A protein surface that mixes exposed nonpolar side chains with acidic and basic ones poses an awkward chemical problem. A binder has to cover the greasy parts while compensating the nearby charges for any water it pushes away. The site here, a stretch of strands, loops and a little helix on an EVE domain-containing protein from flowering plants (Mesangiospermae), is such a surface, and the binder is a nanobody.

The target sequence: MGKEKQYWLLKTEPGEWSWDDQASNGGISNWDGVKNKQAQKNLKAMKLNDLCFFYHSGSNARRVVGVVTVVKEWYDEGGEGVVDVKAVGEMRRPLDLKELKGDEGLKGFQLFRQPRLSVVPVSKEVWERVCELGGGFEGDGKDDGGDDVDG

The starting nanobody: EVQLVESGGGLVQPGRSLTLSCAASGFPSDYRLMGWYRQAPGKQRELVAAIVYGDTIYADSVKGRFTISRDNAKNSIYLQMNSLRPEDTALYYCALVVRVSGSPSRPPKAYWGQGTQVTVSS

Predicted starting complex, target first:
């Protein structure tokens, strides 16, 4: 199918839905509760296997902590647009918003310009730079010595 | 409407095997996972094994020892538990999970069986 993989960032308040919640129960969730019209438009643009940073929002939690992948494209459930996501893995080093803002390679990151948008598009360049800063994420295939160890 | 009936629990010695069965009826039209959870005394319920969009998922503590399988014709799932250890002692529940996350208007939703006890004791 010719389209390049898309990248996103999903915001959640950890007191409502944390990374630990997401990683539990098989790592699957229906990403609901998105009411903002632009965020819904972004959800609707998602495709299977797109990757999303999992971002804890809130004044004492603002950091990229993990990565999820889209496993079911946008659908209407009870009058609300939803996607399903599945946990891929934790960032090897979680990245605070302050650290992200201090990086010159992330000037184009829409996270900084749209602080109230809960579903944020992420360019491939920004995705790669955030991963570089955080040392990648578990399940990204970059652990040559450890990732393919027998389970 | 949804009914989940577990069977196959019992008392066994460490290192032995058991097979749990779960017969399901009254399926909702859309669900996210079907699988096995367990709850040991004084602990929270935890996922043991599940089938999620065609993939099998296992808790780290049981990986390599337990195998989940499904028979769609009989609407049943099974948990083959090999090399049982005392720490596997728990009440085992079959579950069918419809919603994992939610909001006040759409709370989390899952259906649970009554549970079947597995006790591993020397």
């Amino acid at each position: 199918m010719g389209k390049e993989k898309q990248y996103w960032l999903l915001k959640t308040e950890p007191g409502e839905w944390s990374w630990d919640d997401q990683a539990s129960n098989g790592g699957i969730s229906n990403w609901d509760g998105v009411k903002n019209k632009q965020a819904q438009k972004n959800l609707k643009a998602m495709k299977l296997n797109d990757l999303c940073f999992f971002y804890h929002s809130g004044s004492n939690a603002r950091r990229v902590v993990g990565v999820v992948t889209v496993v079911k494209e946008w659908y209407d459930e009870g009058g609300e647009g939803v996607v399903d996501v599945k946990a891929v893995g934790e960032m090897r080093r979680p990245l605070d918003l302050k650290e992200l803002k201090g990086d010159e390679g992330l000037k184009g990151f829409q996270l900084f310009r749209q602080p109230r948008l809960s579903v944020v598009p992420v360019s491939k360049e920004v995705w790669e730079r955030v991963c570089e800063l955080g040392g990648g994420f578990e399940g990204d295939g970059k652990d040559d010595g450890g990732d393919d160890v027998d389970g | 409407e949804v009914q989940l009936v577990e069977s196959g629990g019992g008392l066994v010695q460490p290192g032995r095997s058991l097979t749990l069965s779960c017969a399901a009826s009254g399926f909702p039209s859309d669900y996210r996972l079907m699988g096995w959870y367990r709850q040991a005394p004084g602990k929270q319920r935890e996922l043991v094994a599940a089938i999620v969009y065609g993939d099998t998922i296992y808790a780290d503590s049981v990986k390599g020892r337990f195998t989940i399988s499904r028979d769609n014709a009989k609407n049943s799932i099974y948990l083959q538990m090999n090399s049982l250890r005392p720490e596997d002692t728990a009440l085992y529940y079959c579950a069918l999970v419809v919603r994992v996350s939610g909001s006040p208007s759409r709370p989390p939703k899952a259906y649970w069986g009554q549970g079947t006890q597995v006790t591993v004791s020397s």

Every structure and every effect on binding described here is a computer prediction, with no measurement behind it. Residues are numbered sequentially along each chain, without an antibody numbering scheme. Each step makes one or more substitutions in the parent, the best design so far.

At the start, all three of the nanobody's binding loops reach the target. In CDR1, D30 pairs with target K72, and R32 with target E77 and D84. In CDR2, V52 and Y53 lie against target I28, while D55 pairs with target K86. In CDR3, V100 rests on target W17, I28 and S29, and R106 forms salt bridges with target D32 and E80.

The first step, R32K in CDR1, is expected to help a great deal, and this variant becomes the parent. Lysine keeps the arginine's hydrogen bond to target Y75 and its salt bridge with D84. It gives up the bridge to E77 and the packing against Y75, settling against target I28 and D84 instead. Some like charges draw close, binder K32 to target K72 and binder D30 to target D84. The shorter side chain and its compact charge may fit well enough to outweigh those costs.

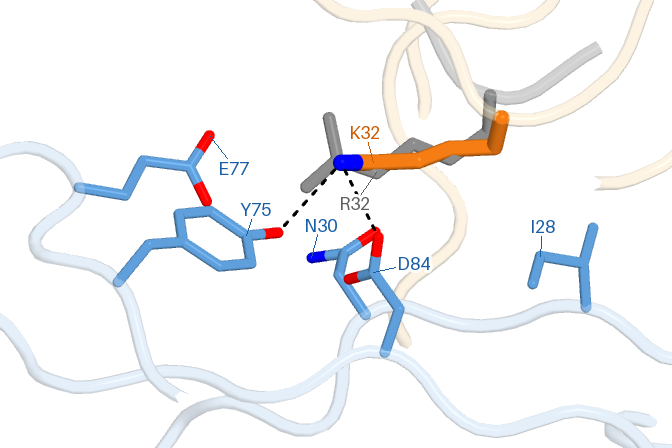
R32K among target I28, N30, Y75, E77 and D84, with the old side chain in gray, the new one in orange and target residues in blue. Throughout, dashed lines are the polar contacts of just the one model drawn; the description keeps to bonds found in a majority of the models.

Next comes V52Q in CDR2, which is expected to hurt badly. The parent's valine sits against target I28 and K86, whereas the variant has no reliably predicted binding position. Glutamine is longer and ends in an amide that needs hydrogen-bond partners, so it is probably a poor match for the hydrocarbon of I28. Valine stays.

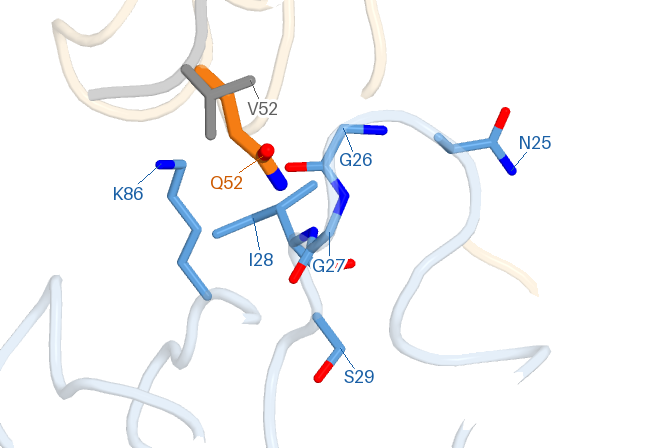
V52Q laid onto the parent's pose, near target G26, I28, S29 and K86.

Together, S103D and K109E in CDR3 are expected to help, and both are carried forward. Binder position 103 only grazes target D32 before and after, and position 109 has no lasting contact in either form. Elsewhere, binder D55 gains packing against target K86, and binder R106 loses its packing against target D32. The pair makes the nanobody more negative, but the contacts do not explain the gain, and neither substitution can be credited alone.

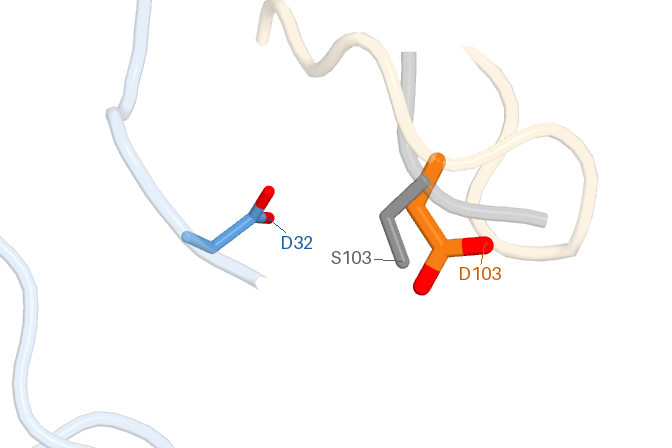
S103D beside target D32.

Y53S, back in CDR2, is expected to hurt severely. In the parent, this tyrosine spreads across target I28, V71, K72 and D84 and also hydrogen-bonds to D84. With serine, the complex cannot be modelled with confidence. Serine has a hydroxyl too, but without the ring it presumably can neither cover the nonpolar patch nor deliver that hydroxyl to the aspartate.

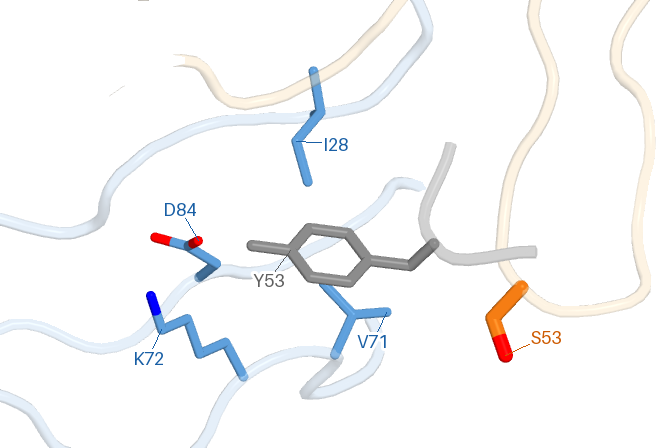
Y53S superimposed on the parent's pose, with target I28, V71, K72 and D84.

The next step puts S101V into CDR3 and is expected to hurt. Serine hydrogen-bonds to target D32, while valine merely leans on it. Around the substitution, binder G102 gains a backbone hydrogen bond to D32, binder P104 meets target W17 and binder V52 meets target G26, although binder Y53 slips off target K72. The added contacts do not rescue the variant, perhaps because a carboxylate is better served by a neighboring hydroxyl than by methyl groups.

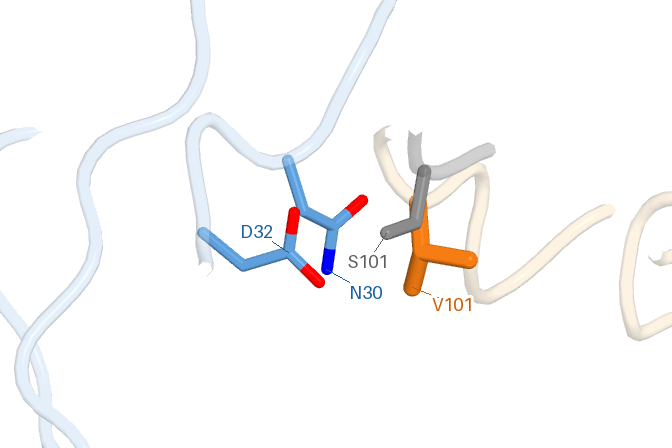
S101V next to target N30 and D32.

Combining V98S and V100S in CDR3 is expected to hurt a great deal. Binder V98 only brushes target N30. V100 is far more involved, nestling against target W17, N25, I28 and S29 while its backbone hydrogen-bonds with N30. The double serine variant yields no dependable arrangement of the two proteins. Lost nonpolar bulk at position 100 is the likelier cause, though this step cannot separate the two substitutions.

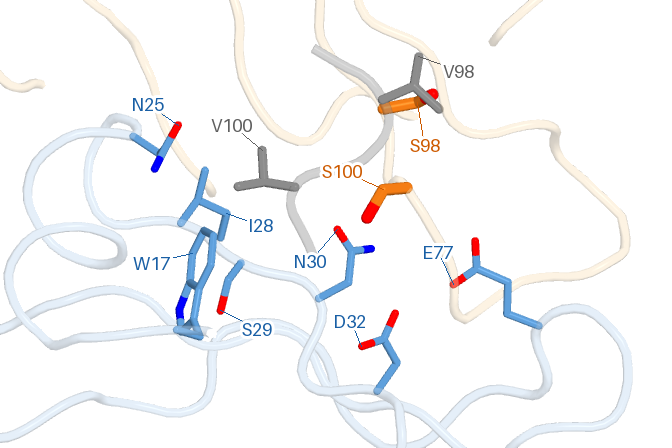
V98S and V100S laid onto the parent's pose, with target residues including W17, N25, I28, S29 and N30.

With Y53K, the change to CDR2 is expected to hurt sharply. On paper, a lysine could replace the tyrosine's hydrogen bond to target D84 with a salt bridge, yet the prediction finds no convincing placement for the nanobody. A thin, flexible chain seems a poor stand-in for a flat ring over target I28 and V71. As with serine, a group able to partner D84 is apparently not enough.

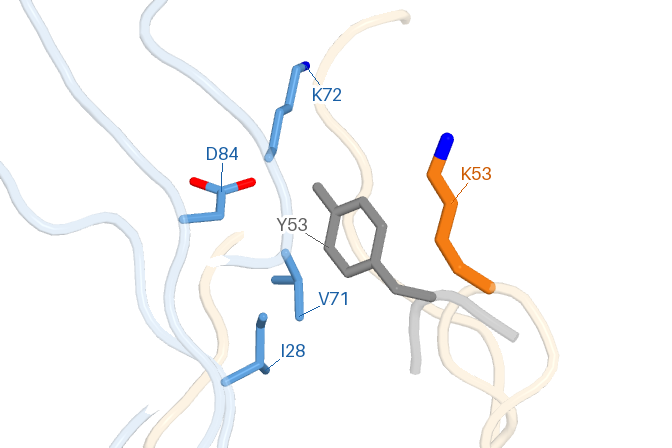
Y53K on the parent's pose, facing target I28, V71, K72 and D84.

K32N in CDR1, paired with R99Y in CDR3, is expected to hurt badly. The parent's K32 bonds to target Y75 and D84 and lies against I28, while its R99 makes only glancing contact with target N30 and E77. The variant's geometry is too uncertain to read. Asparagine lacks both the charge and the reach of lysine, which could account for the result, but the new tyrosine may contribute.

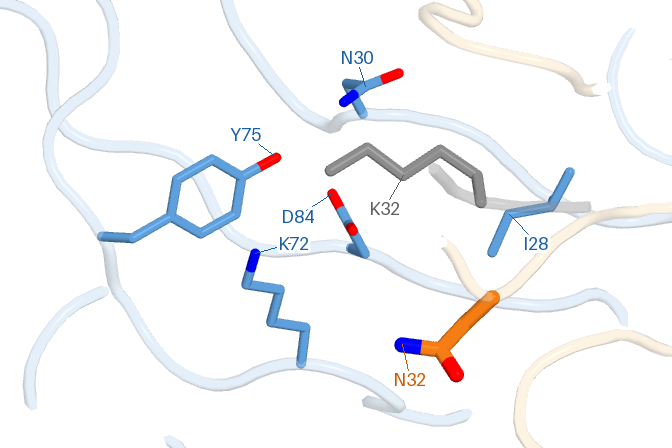
K32N placed on the parent's pose, among target I28, N30, K72, Y75 and D84.

Two tryptophans, K32W and V52W, are expected to hurt severely as well. The residues they replace both touch target I28, one from CDR1 and the other from CDR2, and no trustworthy complex emerges after the swap. Large rings converging on the same spot may crowd it, and tryptophan cannot form the lysine's salt bridge with target D84. Either substitution, or both, could be responsible.

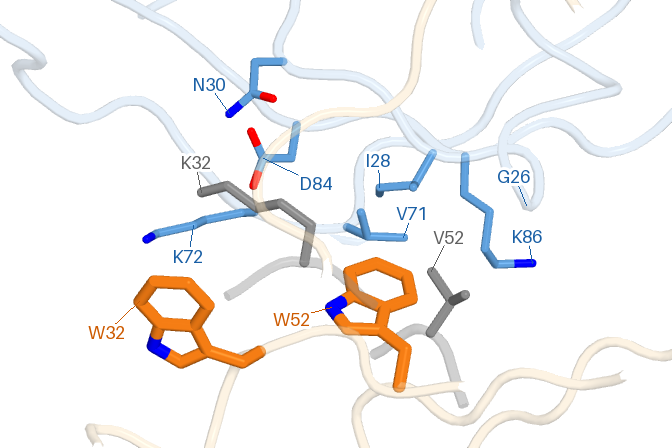
K32W and V52W overlaid on the parent's pose, with target residues including I28, V71, D84 and K86.

At the heart of CDR3, V100H is expected to hurt. Histidine keeps the packing against target W17 and N25 and the backbone bonding with N30, and it adds hydrogen bonds to N25 and the backbone of I28. It loses the valine's packing against target I28 and S29. Meanwhile binder S101 meets target N30, binder R106 bonds to the backbone of target E77, and binder D103 approaches the like charge of target E80. New hydrogen bonds largely replace ones already made with water, so they may not repay the lost nonpolar fit.

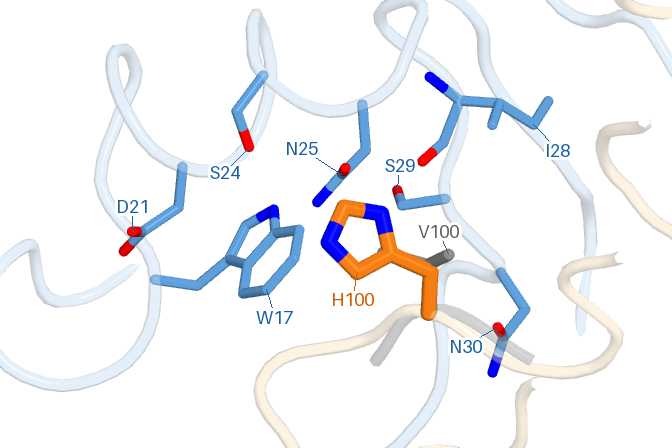
V100H with target residues including W17, N25, I28, S29 and N30.

In CDR2, I57Y is expected to help, and it joins the parent. Isoleucine hardly reaches target G26 and K86. The longer tyrosine lies against target S24 and G26 and hydrogen-bonds to the backbone of S24. Glycine has no side chain, which leaves its backbone open to a ring, and this added fit plausibly explains the gain. There are shifts elsewhere too: binder R106 gains packing with target D32 and a bond to the backbone of target E77, while binder D103 nears target E80. Binder L33 and Y53 lose touch with target I28 and K72, respectively.

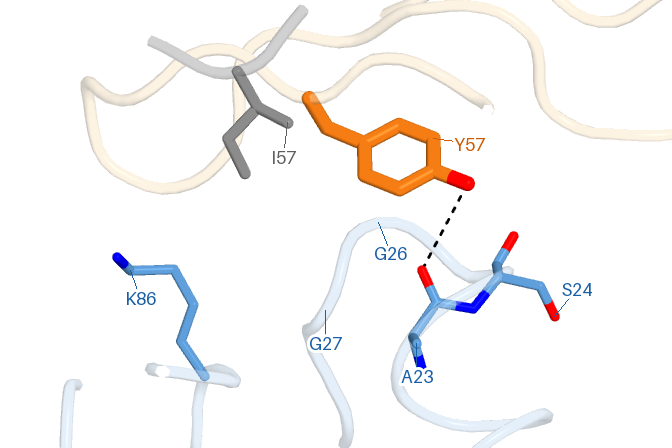
I57Y beside target A23, S24, G26, G27 and K86.

R106H in CDR3 is expected to make little difference, so the parent keeps its arginine. That residue looks busy, with salt bridges to target E77 and E80, a hydrogen bond to the E77 backbone, and packing against target D32 and E80. Histidine offers only a hydrogen bond to E80, yet does about as well. The salt bridges may bring little net benefit once the cost of stripping water from a long, flexible side chain and holding it still is paid.

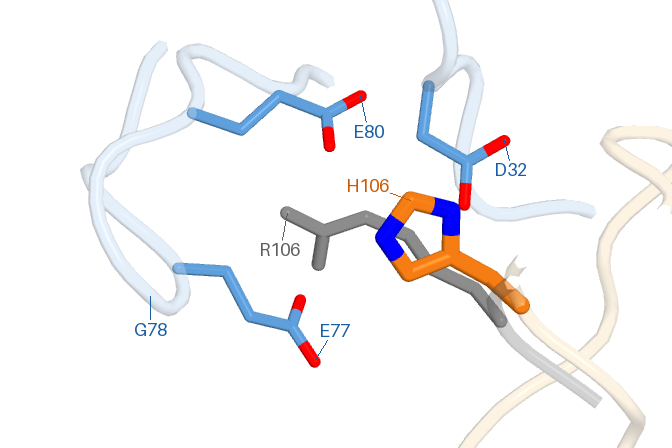
R106H near target D32, E77, G78 and E80.

A step that joins Y53R in CDR2 with R99F in CDR3 is expected to hurt greatly. In the current parent, Y53 covers target I28 and V71 and bonds to D84, and R99 now has a salt bridge with target E77. The variant cannot be positioned with any assurance. The result agrees with the other replacements of Y53, although phenylalanine also removes the charge that pairs with E77, so the blame cannot be assigned.

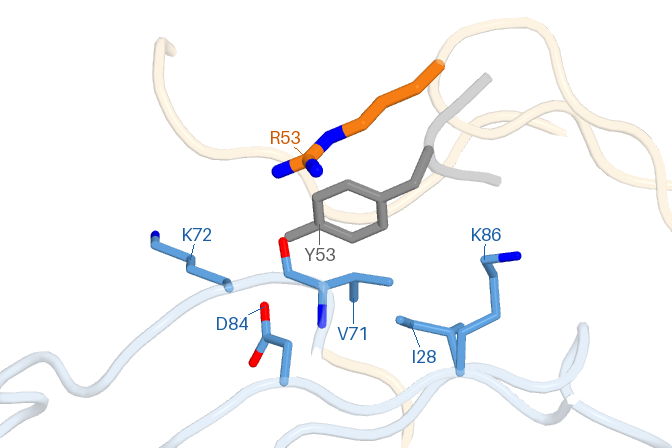
Y53R laid onto the parent's pose, with target I28, V71, K72, D84 and K86.

On its own, K32Q in CDR1 is expected to hurt a great deal. The parent's lysine lies along target I28, N30 and D84, bonding to Y75 and pairing with D84. Glutamine has much of that length and can donate hydrogen bonds, but it is neutral, and the predicted complex becomes unreliable. With no second substitution to cloud the comparison, this suggests that the positive charge beside D84 matters.

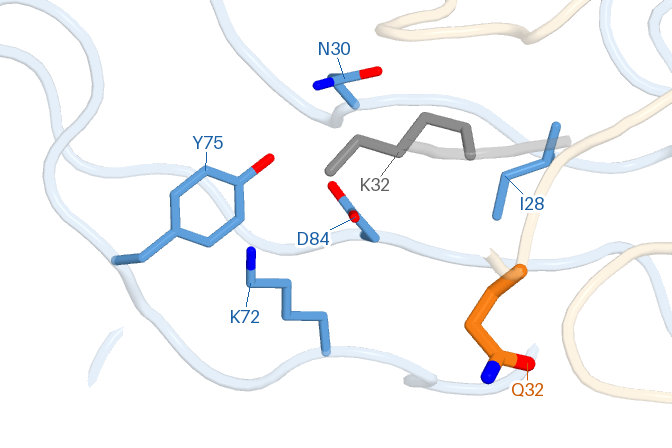
K32Q superimposed on the parent's pose, among target I28, N30, K72, Y75 and D84.

Changing CDR2 with both D55E and Y57T is expected to hurt. Glutamate keeps the aspartate's charge but loses its salt bridge with target K86, which it now only skims. Threonine gives up the tyrosine's hold on target S24 and scarcely meets G26. Binder L33 and Y37 pick up contacts with target N25, and binder Y53 with target K72, while binder V100 comes away from target N25 and I28. Both substituted positions lose interactions, so both may share in the cost.

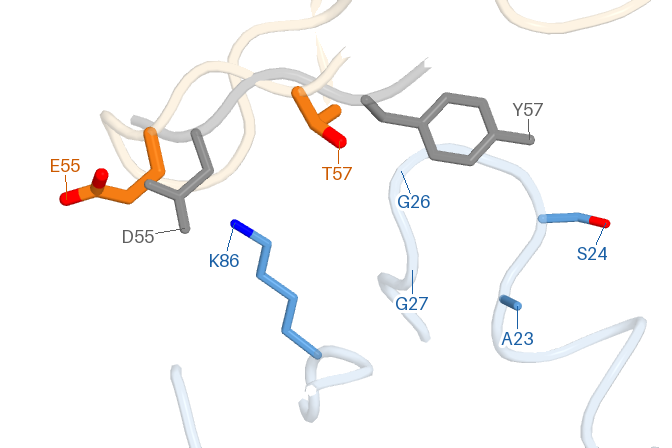
D55E and Y57T beside target A23, S24, G26, G27 and K86.

Y57N in CDR2 and D103E in CDR3 are expected to hurt when made together. Asparagine still rests on target G26 but neither touches nor bonds to S24. The glutamate is clear of target E80, yet presses against target D32 and G33, keeping like charges close. Binder L33 and Y37 again gain contacts with target N25. Losing S24 is common to this variant and the threonine one, making it a plausible cause, though neither isolates it.

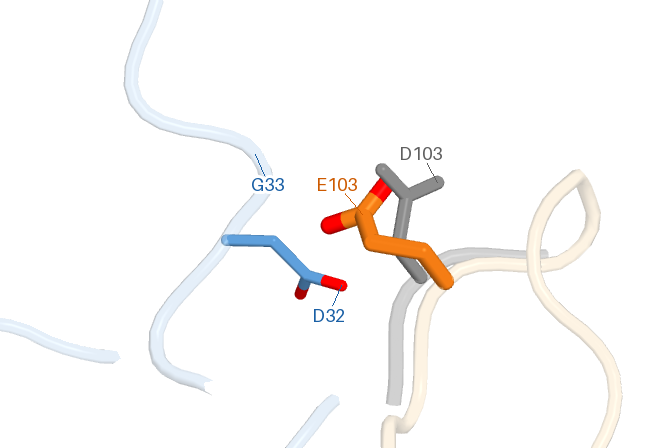
D103E next to target D32 and G33.

The best design of the series carries R32K, I57Y, S103D and K109E. It is predicted to bind far better than the starting nanobody, and its interface is modelled with confidence.

Its sequence: EVQLVESGGGLVQPGRSLTLSCAASGFPSDYKLMGWYRQAPGKQRELVAAIVYGDTYYADSVKGRFTISRDNAKNSIYLQMNSLRPEDTALYYCALVVRVSGDPSRPPEAYWGQGTQVTVSS

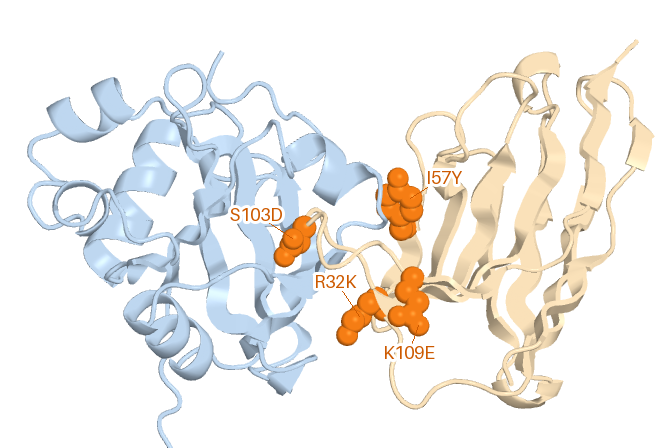
The whole final complex, with the target in pale blue, the binder in pale orange and the side chains that differ from the start as orange spheres.

The predictions favor a binder that surrounds target I28 with well-fitting nonpolar groups while satisfying the neighboring target D84. Binder positions 32, 52, 53 and 100 appear to carry that core. Position 32 does best with lysine, well ahead of both arginine and neutral glutamine. Positions 52 and 100 favor compact, nonpolar valine, and position 53 favors a tyrosine, with its ring over target I28 and V71 and a hydrogen bond to D84.

Around the core, the predictions prefer a tyrosine at binder position 57 to reach target S24 and a serine at 101 to bond with target D32. Aspartate at 55, facing target K86, is a more tentative preference. The acidic pair at 103 and 109 is favored for reasons the contacts do not reveal, and position 106 accepts histidine about as readily as arginine. The changes to avoid, on these predictions, are removing the ring at 53 or the charge at 32, putting polar side chains in place of the core valines, and loading both 32 and 52 with bulky rings.